User: The target is an HTH arsR-type domain-containing protein from Thermoprotei.

Target sequence: MGRPADADQYVRVLRLLVNTLKDDVRVSLLVELATQGPCSLHSLSRRLGVGHRKVGRALKQLESLGVIRVHSITAGGGRKYKFYSVDEAVGSVLREALKSSHTPT

Starting binder: MKISKKLAKEVIKDMEEAIENLSKKTVIRYAKLFINFYKLLIDLLKEQDEDFDEEIEEMEKRIKKLKKLIEKAKQ

Structure prediction before any mutation:
Amino acid sequence: MGRPADADQYVRVLRLLVNTLKDDVRVSLLVELATQGPCSLHSLSRRLGVGHRKVGRALKQLESLGVIRVHSITAGGGRKYKFYSVDEAVGSVLREALKSSHTPT
Amino acid sequence: MKISKKLAKEVIKDMEEAIENLSKKTVIRYAKLFINFYKLLIDLLKEQDEDFDEEIEEMEKRIKKLKKLIEKAKQ
């Protein structure tokens, strides 16, 4: 059940992932979001050891490509918290590929 | 939808181009992921009515290159 519903969806998602994969930071961010779930910019920067500006730019690029989603929530006291998640269709393909990568012989 | 030979070839070419734009360190780190993208596409193409032998052979060649890169990195 981890595969896309049809061939057309899989190919479209794979093409999006391929365009994402042209940059080191974007690859690392996407894999982190797919495996760890939604994260803030600060958490991604800390975990990947990449500066906030580079992470911010990469997140903007991923959003414009349609591979991630941006969320805002307002906590008590009116503070806004921003976090990022992988698109469901993209995440499904990526997690399937990641799961297969550790199958023992 | 059916996958055309043109589309399959475009995806394979795009994947090669993407990998070429990454640093060697990043390619090595995610080589198994890239191998699995090829394997999933191969499985999908084998499920199609149309024959994709040429495209599958190209992807298998690229998988072999990535496997060599992983082994070389273990030295």

All structures and binding outcomes here are computed predictions, with no measurements behind them.

The first step mutates binder leucine 41 to tyrosine, in helix 2, where the leucine rests against target Leu14. What happens?

Model: Predicted binding is about the same, so the starting design remains the template, the best design so far. Tyrosine also touches target Leu14, and its ring apparently adds little.

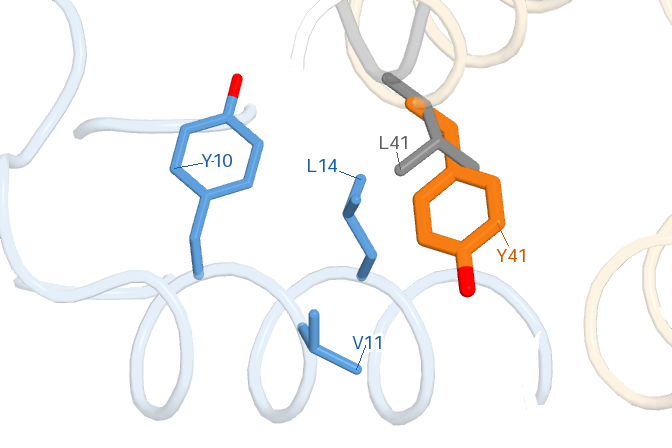
Leucine 41 to tyrosine beside target Tyr10, Val11 and Leu14, with the old side chain gray, the new one orange and target residues blue. Only one of the repeated predictions is pictured each time, with dashes for its possible hydrogen bonds; the discussion ignores those that don't recur across predictions.

User: Binder Leu44, in the same helix, touches target Ala7 and Tyr10. What about leucine 44 to methionine?

Model: The mutation is computed to be neutral and is not kept. Methionine meets the same two residues, suggesting that either nonpolar chain can cover this patch.

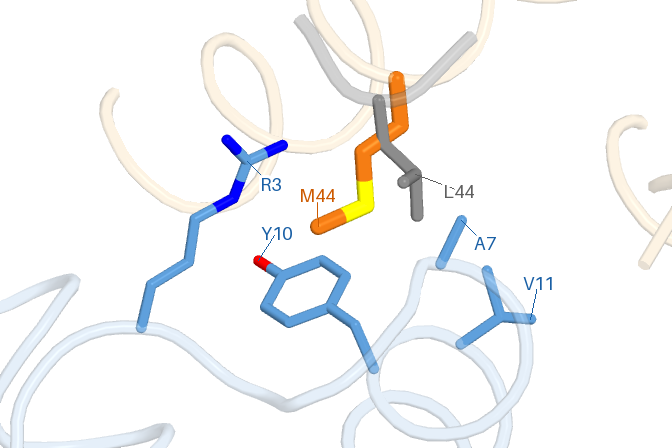
Leucine 44 to methionine near target Ala7, Tyr10 and Val11.

User: Next come valine 11 to aspartate and threonine 26 to arginine. The valine, in helix 1, contacts target Leu14 and Arg15; the threonine, in helix 2, hydrogen-bonds to target Asp24.

Model: This is a far poorer predicted binder, and the template stays. No reliable bound arrangement emerges. Burying a charge near target Leu14 or losing the threonine's hydrogen bond could be responsible, but the step cannot separate them.

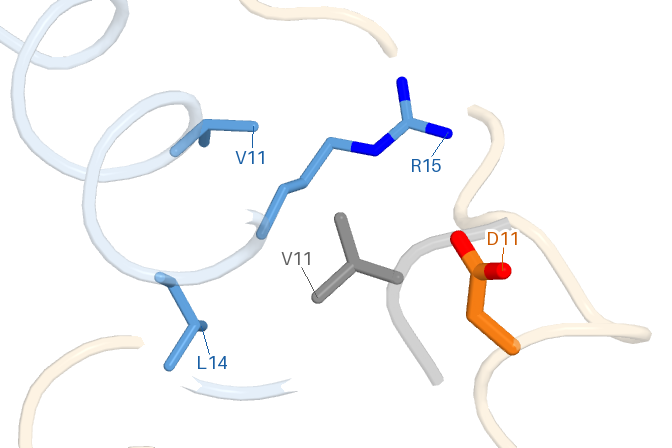
Valine 11 to aspartate, overlaid on the template's pose, with target Val11, Leu14 and Arg15.

User: What does threonine 26 to aspartate do alone, at that hydrogen bond to target Asp24?

Model: It is predicted to impair binding severely and is discarded. The hydrogen bond disappears, and the new carboxylate lies close to that of target Asp24. Replacing a donor with a repelling negative charge probably explains the loss.

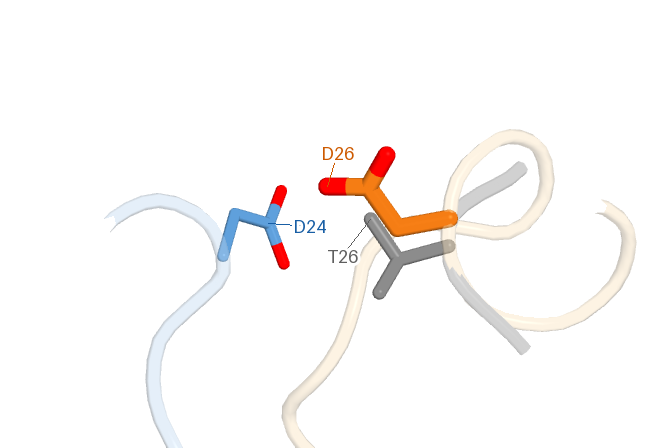
Threonine 26 to aspartate beside target Asp24.

User: Binder Leu33, in helix 2, sits against target Leu94, Ala97 and Leu98. How does leucine 33 to tryptophan fare?

Model: It is computed to be strongly unfavorable, so leucine stays. Tryptophan retains target Leu94 and Leu98 and reaches Val31, but leaves Ala97. Its rigid, bulky ring may fit this nonpolar site poorly, though the contacts alone do not explain so large a drop.

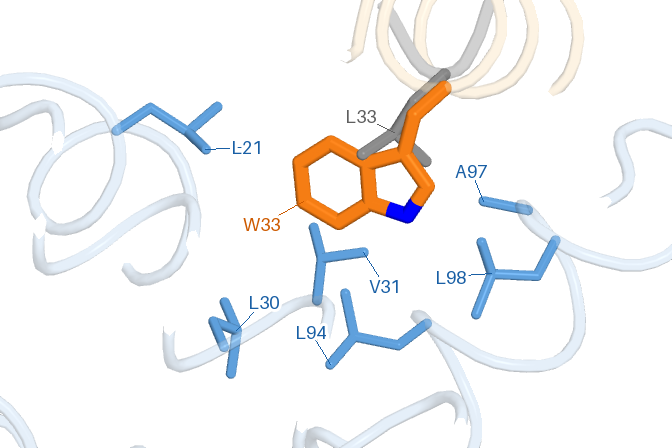
Leucine 33 to tryptophan among target Val31, Leu94, Ala97 and Leu98.

User: And leucine 22 to methionine with leucine 33 to arginine? Binder Leu22, in the loop between helices 1 and 2, touches target Leu21 through Asp24 and Val27, while binder Leu33 occupies that nonpolar site.

Model: The pair is predicted to impair binding greatly and is dropped. The binder cannot be placed on the target with confidence. An arginine charge among leucines is a plausible cause, although the loop mutation may contribute.

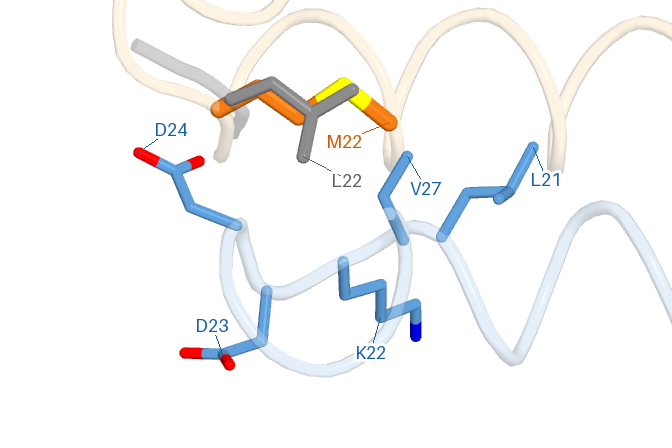
Leucine 22 to methionine with target Leu21, Lys22, Asp23, Asp24 and Val27.

User: Binder Phe37, in helix 2, contacts target Leu14, Leu17, Leu21 and Ala97, and its backbone hydrogen-bonds to target Tyr10. What about phenylalanine 37 to glutamate?

Model: The result is a much poorer predicted binder, which is set aside. Of those partners, glutamate keeps only target Leu14. It likely leaves a hydrophobic hollow underfilled while bringing charge into it.

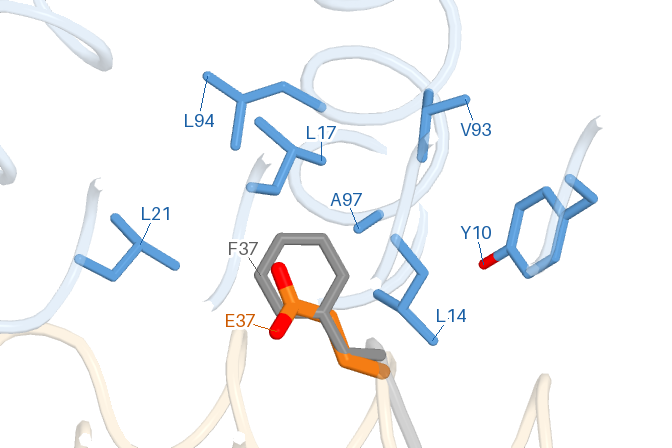
Phenylalanine 37 to glutamate among target Tyr10, Leu14, Leu17, Leu21 and Ala97.

User: Back at the binder residue touching target Leu94, Ala97 and Leu98, what does leucine 33 to methionine do?

Model: It is predicted to improve binding, and this design becomes the template. Methionine contacts target Ala97 and Leu98 but not Leu94, while binder Asn36 gains a hydrogen bond to the backbone of target Lys99. A flexible, unbranched nonpolar chain may let the helix settle better than leucine or tryptophan does.

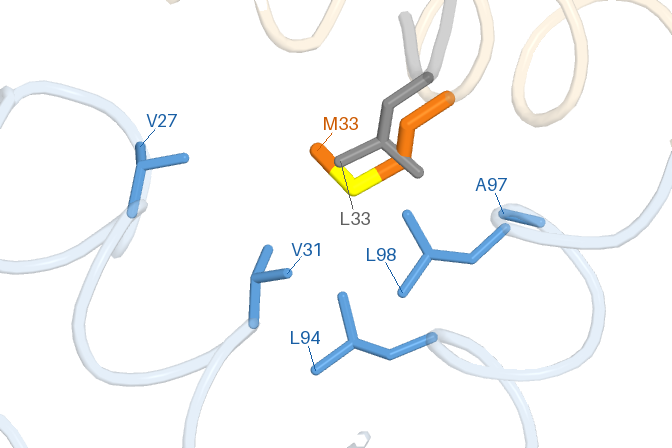
Leucine 33 to methionine near target Val31, Leu94, Ala97 and Leu98.

User: In this template, binder Leu40 in helix 2 touches target Tyr10 and Glu96. How about leucine 40 to arginine?

Model: The mutation is computed to be favorable and joins the template. Arginine still lies against target Tyr10 and forms a salt bridge with Glu96. That pairing seems to outweigh the nearby positive charge of target Arg3.

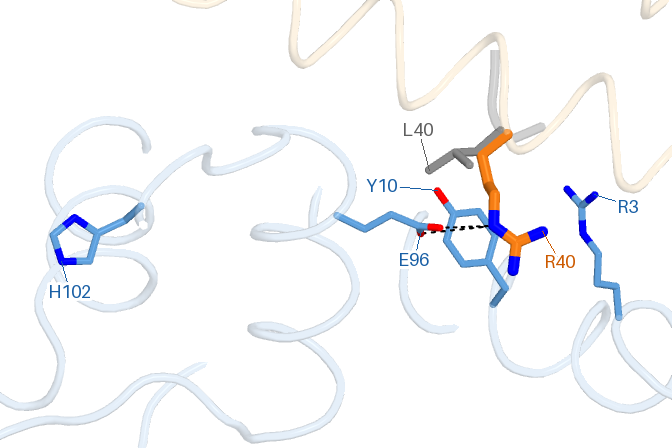
Leucine 40 to arginine with target Arg3, Tyr10 and Glu96.

User: The next step combines valine 11 to leucine with arginine 40 to leucine. The valine now touches target Val11, Leu14 and Arg15, and the arginine pairs with target Glu96.

Model: Predicted binding hardly moves, and neither mutation is carried forward. Binder Leu11 contacts target Leu14 and Arg15, while binder Leu40 touches target Tyr10 and Glu96 without a salt bridge. Since arginine is favored in the previous step, the larger residue at position 11 may be offsetting its removal.

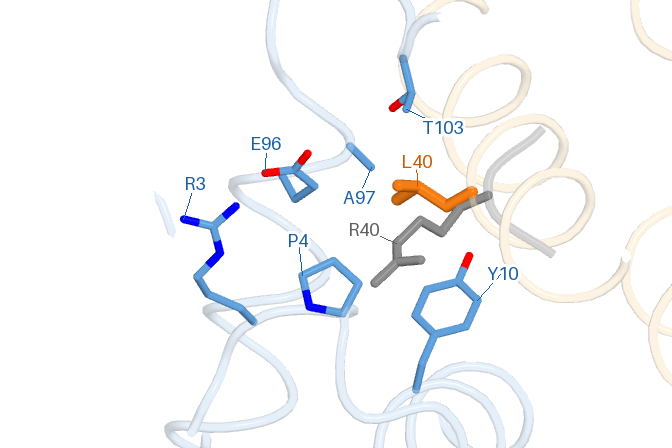
Arginine 40 to leucine near target Arg3, Tyr10, Glu96 and Ala97.

User: Binder Ile3, in the opening loop, meets target Ala7 and Val11. What comes of isoleucine 3 to methionine?

Model: It is an equivalent predicted binder, leaving the template unchanged. Methionine keeps only target Val11, so exact shape may matter little at this edge.

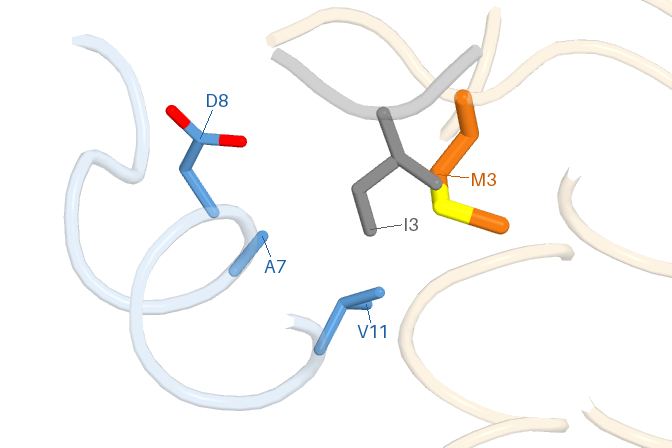
Isoleucine 3 to methionine beside target Ala7, Asp8 and Val11.

User: What about valine 11 to leucine with leucine 44 to isoleucine? The valine contacts target Val11, Leu14 and Arg15, and binder Leu44 covers target Ala7 and Tyr10.

Model: Together they give a better predicted binder, and both enter the template. Binder Leu11 touches target Leu14 and Arg15, binder Ile44 keeps both partners, and the backbone of binder Met1 gains a hydrogen bond to target Asp8. Leucine may fill the space at position 11 more fully, consistent with its apparent compensation earlier, but neither mutation is tested alone.

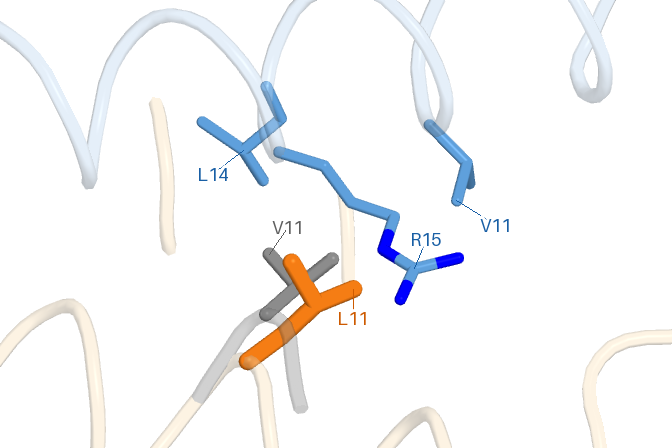
Valine 11 to leucine with target Val11, Leu14 and Arg15.

User: In helix 1, binder Leu7 now rests on target Arg15, and binder Asp14 on target Val18. What follows from leucine 7 to glutamate plus aspartate 14 to glycine?

Model: The pair is computed to make little difference and is not adopted. Each new residue only grazes its predecessor's partner, and glutamate forms no salt bridge with target Arg15. These positions probably contribute little, unless the two effects cancel.

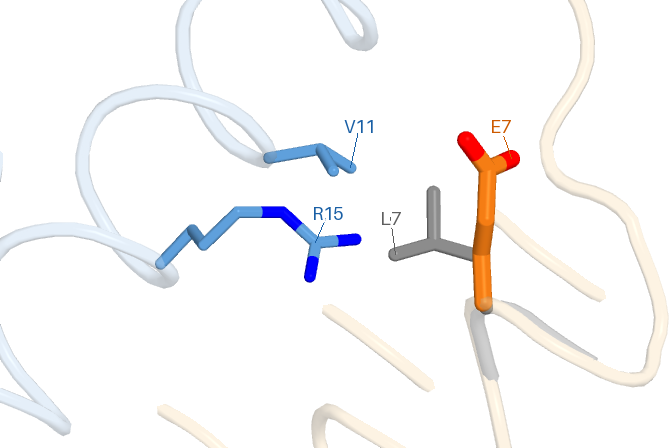
Leucine 7 to glutamate near target Val11 and Arg15.

User: And leucine 7 to tryptophan with threonine 26 to proline? The leucine touches target Arg15, and the threonine still hydrogen-bonds to target Asp24.

Model: This combination is computed to be highly unfavorable, so the template stands. Tryptophan contacts target Val11 and Arg15, but proline makes no consistent contact with the target. Losing the threonine's hydroxyl is the likelier cause, since every variant replacing it fares badly, though tryptophan cannot be cleared.

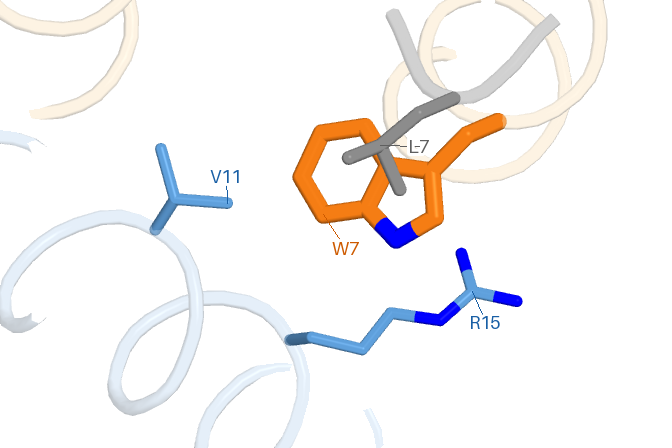
Leucine 7 to tryptophan beside target Val11 and Arg15.

User: Next are methionine 15 to leucine and lysine 32 to glycine. The methionine, in helix 1, contacts target Leu14 and Val18; the lysine, in helix 2, just brushes target Ala97.

Model: Predicted binding stays level, and the template is retained. Binder Leu15 keeps only target Val18, and binder Gly32 remains at the fringe of target Ala97. Leucine presumably preserves enough nonpolar cover, and the lysine has little contact to lose.

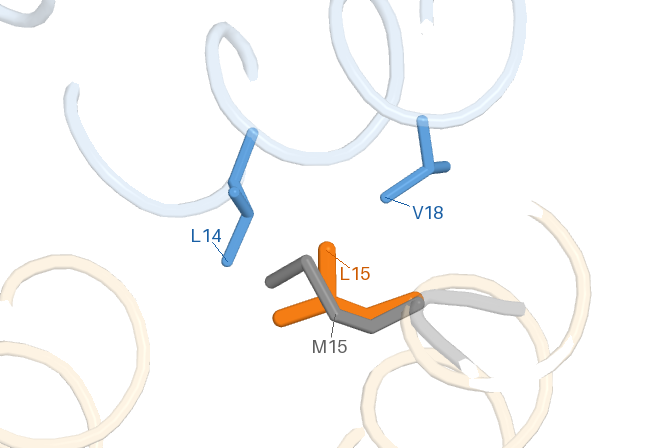
Methionine 15 to leucine with target Leu14 and Val18.

User: Binder Phe37 now sits against target Leu14, Leu17 and Ala97. How does phenylalanine 37 to isoleucine compare?

Model: It is a comparable predicted binder, so phenylalanine stays. Isoleucine holds target Leu14 and Ala97 but loses Leu17. Set beside the glutamate result, this suggests that the site needs hydrophobicity more than an aromatic ring.

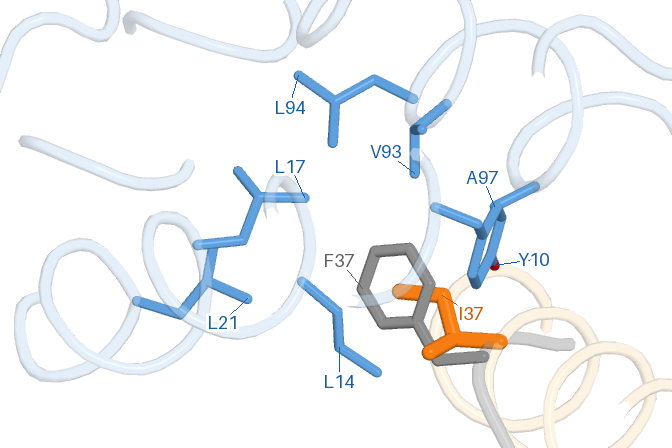
Phenylalanine 37 to isoleucine among target Leu14, Leu17, Leu21 and Ala97.

User: Which design comes out best, and what does this target want from a binder?

Model: The best carries valine 11 to leucine, leucine 33 to methionine, leucine 40 to arginine and leucine 44 to isoleucine. It is a far better predicted binder than the start, with a confidently modelled interface.

Final binder: MKISKKLAKELIKDMEEAIENLSKKTVIRYAKMFINFYKRLIDILKEQDEDFDEEIEEMEKRIKKLKKLIEKAKQ

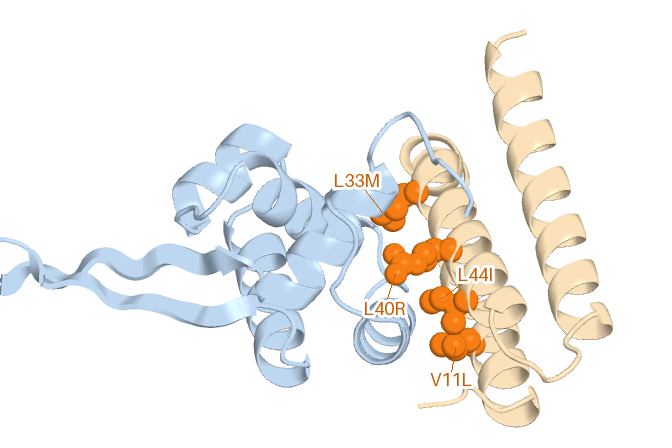
The whole final complex, with the target pale blue, the binder pale orange and side chains that differ from the start as orange spheres.

The predictions favor a nonpolar face spread over two binder helices. Position 33 does best with flexible methionine against target Ala97 and Leu98, and position 37 accepts phenylalanine or isoleucine between target Leu14 and Ala97. Binder Leu11 and Ile44 are favored as a pair, the first against target Leu14 and Arg15, the second against target Ala7 and Tyr10.

Around that face, the predictions favor matched polar partners: binder Thr26 hydrogen-bonding to target Asp24, and binder Arg40 forming a salt bridge with target Glu96. Binder positions 3, 14, 15, 32 and 41 tolerate the mutations tried, without predicted gain. The changes to avoid are a negative charge facing target Asp24, a bulky ring at binder position 33 and a carboxylate at 37. Judging less certainly from paired mutations, so are other replacements of binder Thr26 and charges at positions 11 or 33.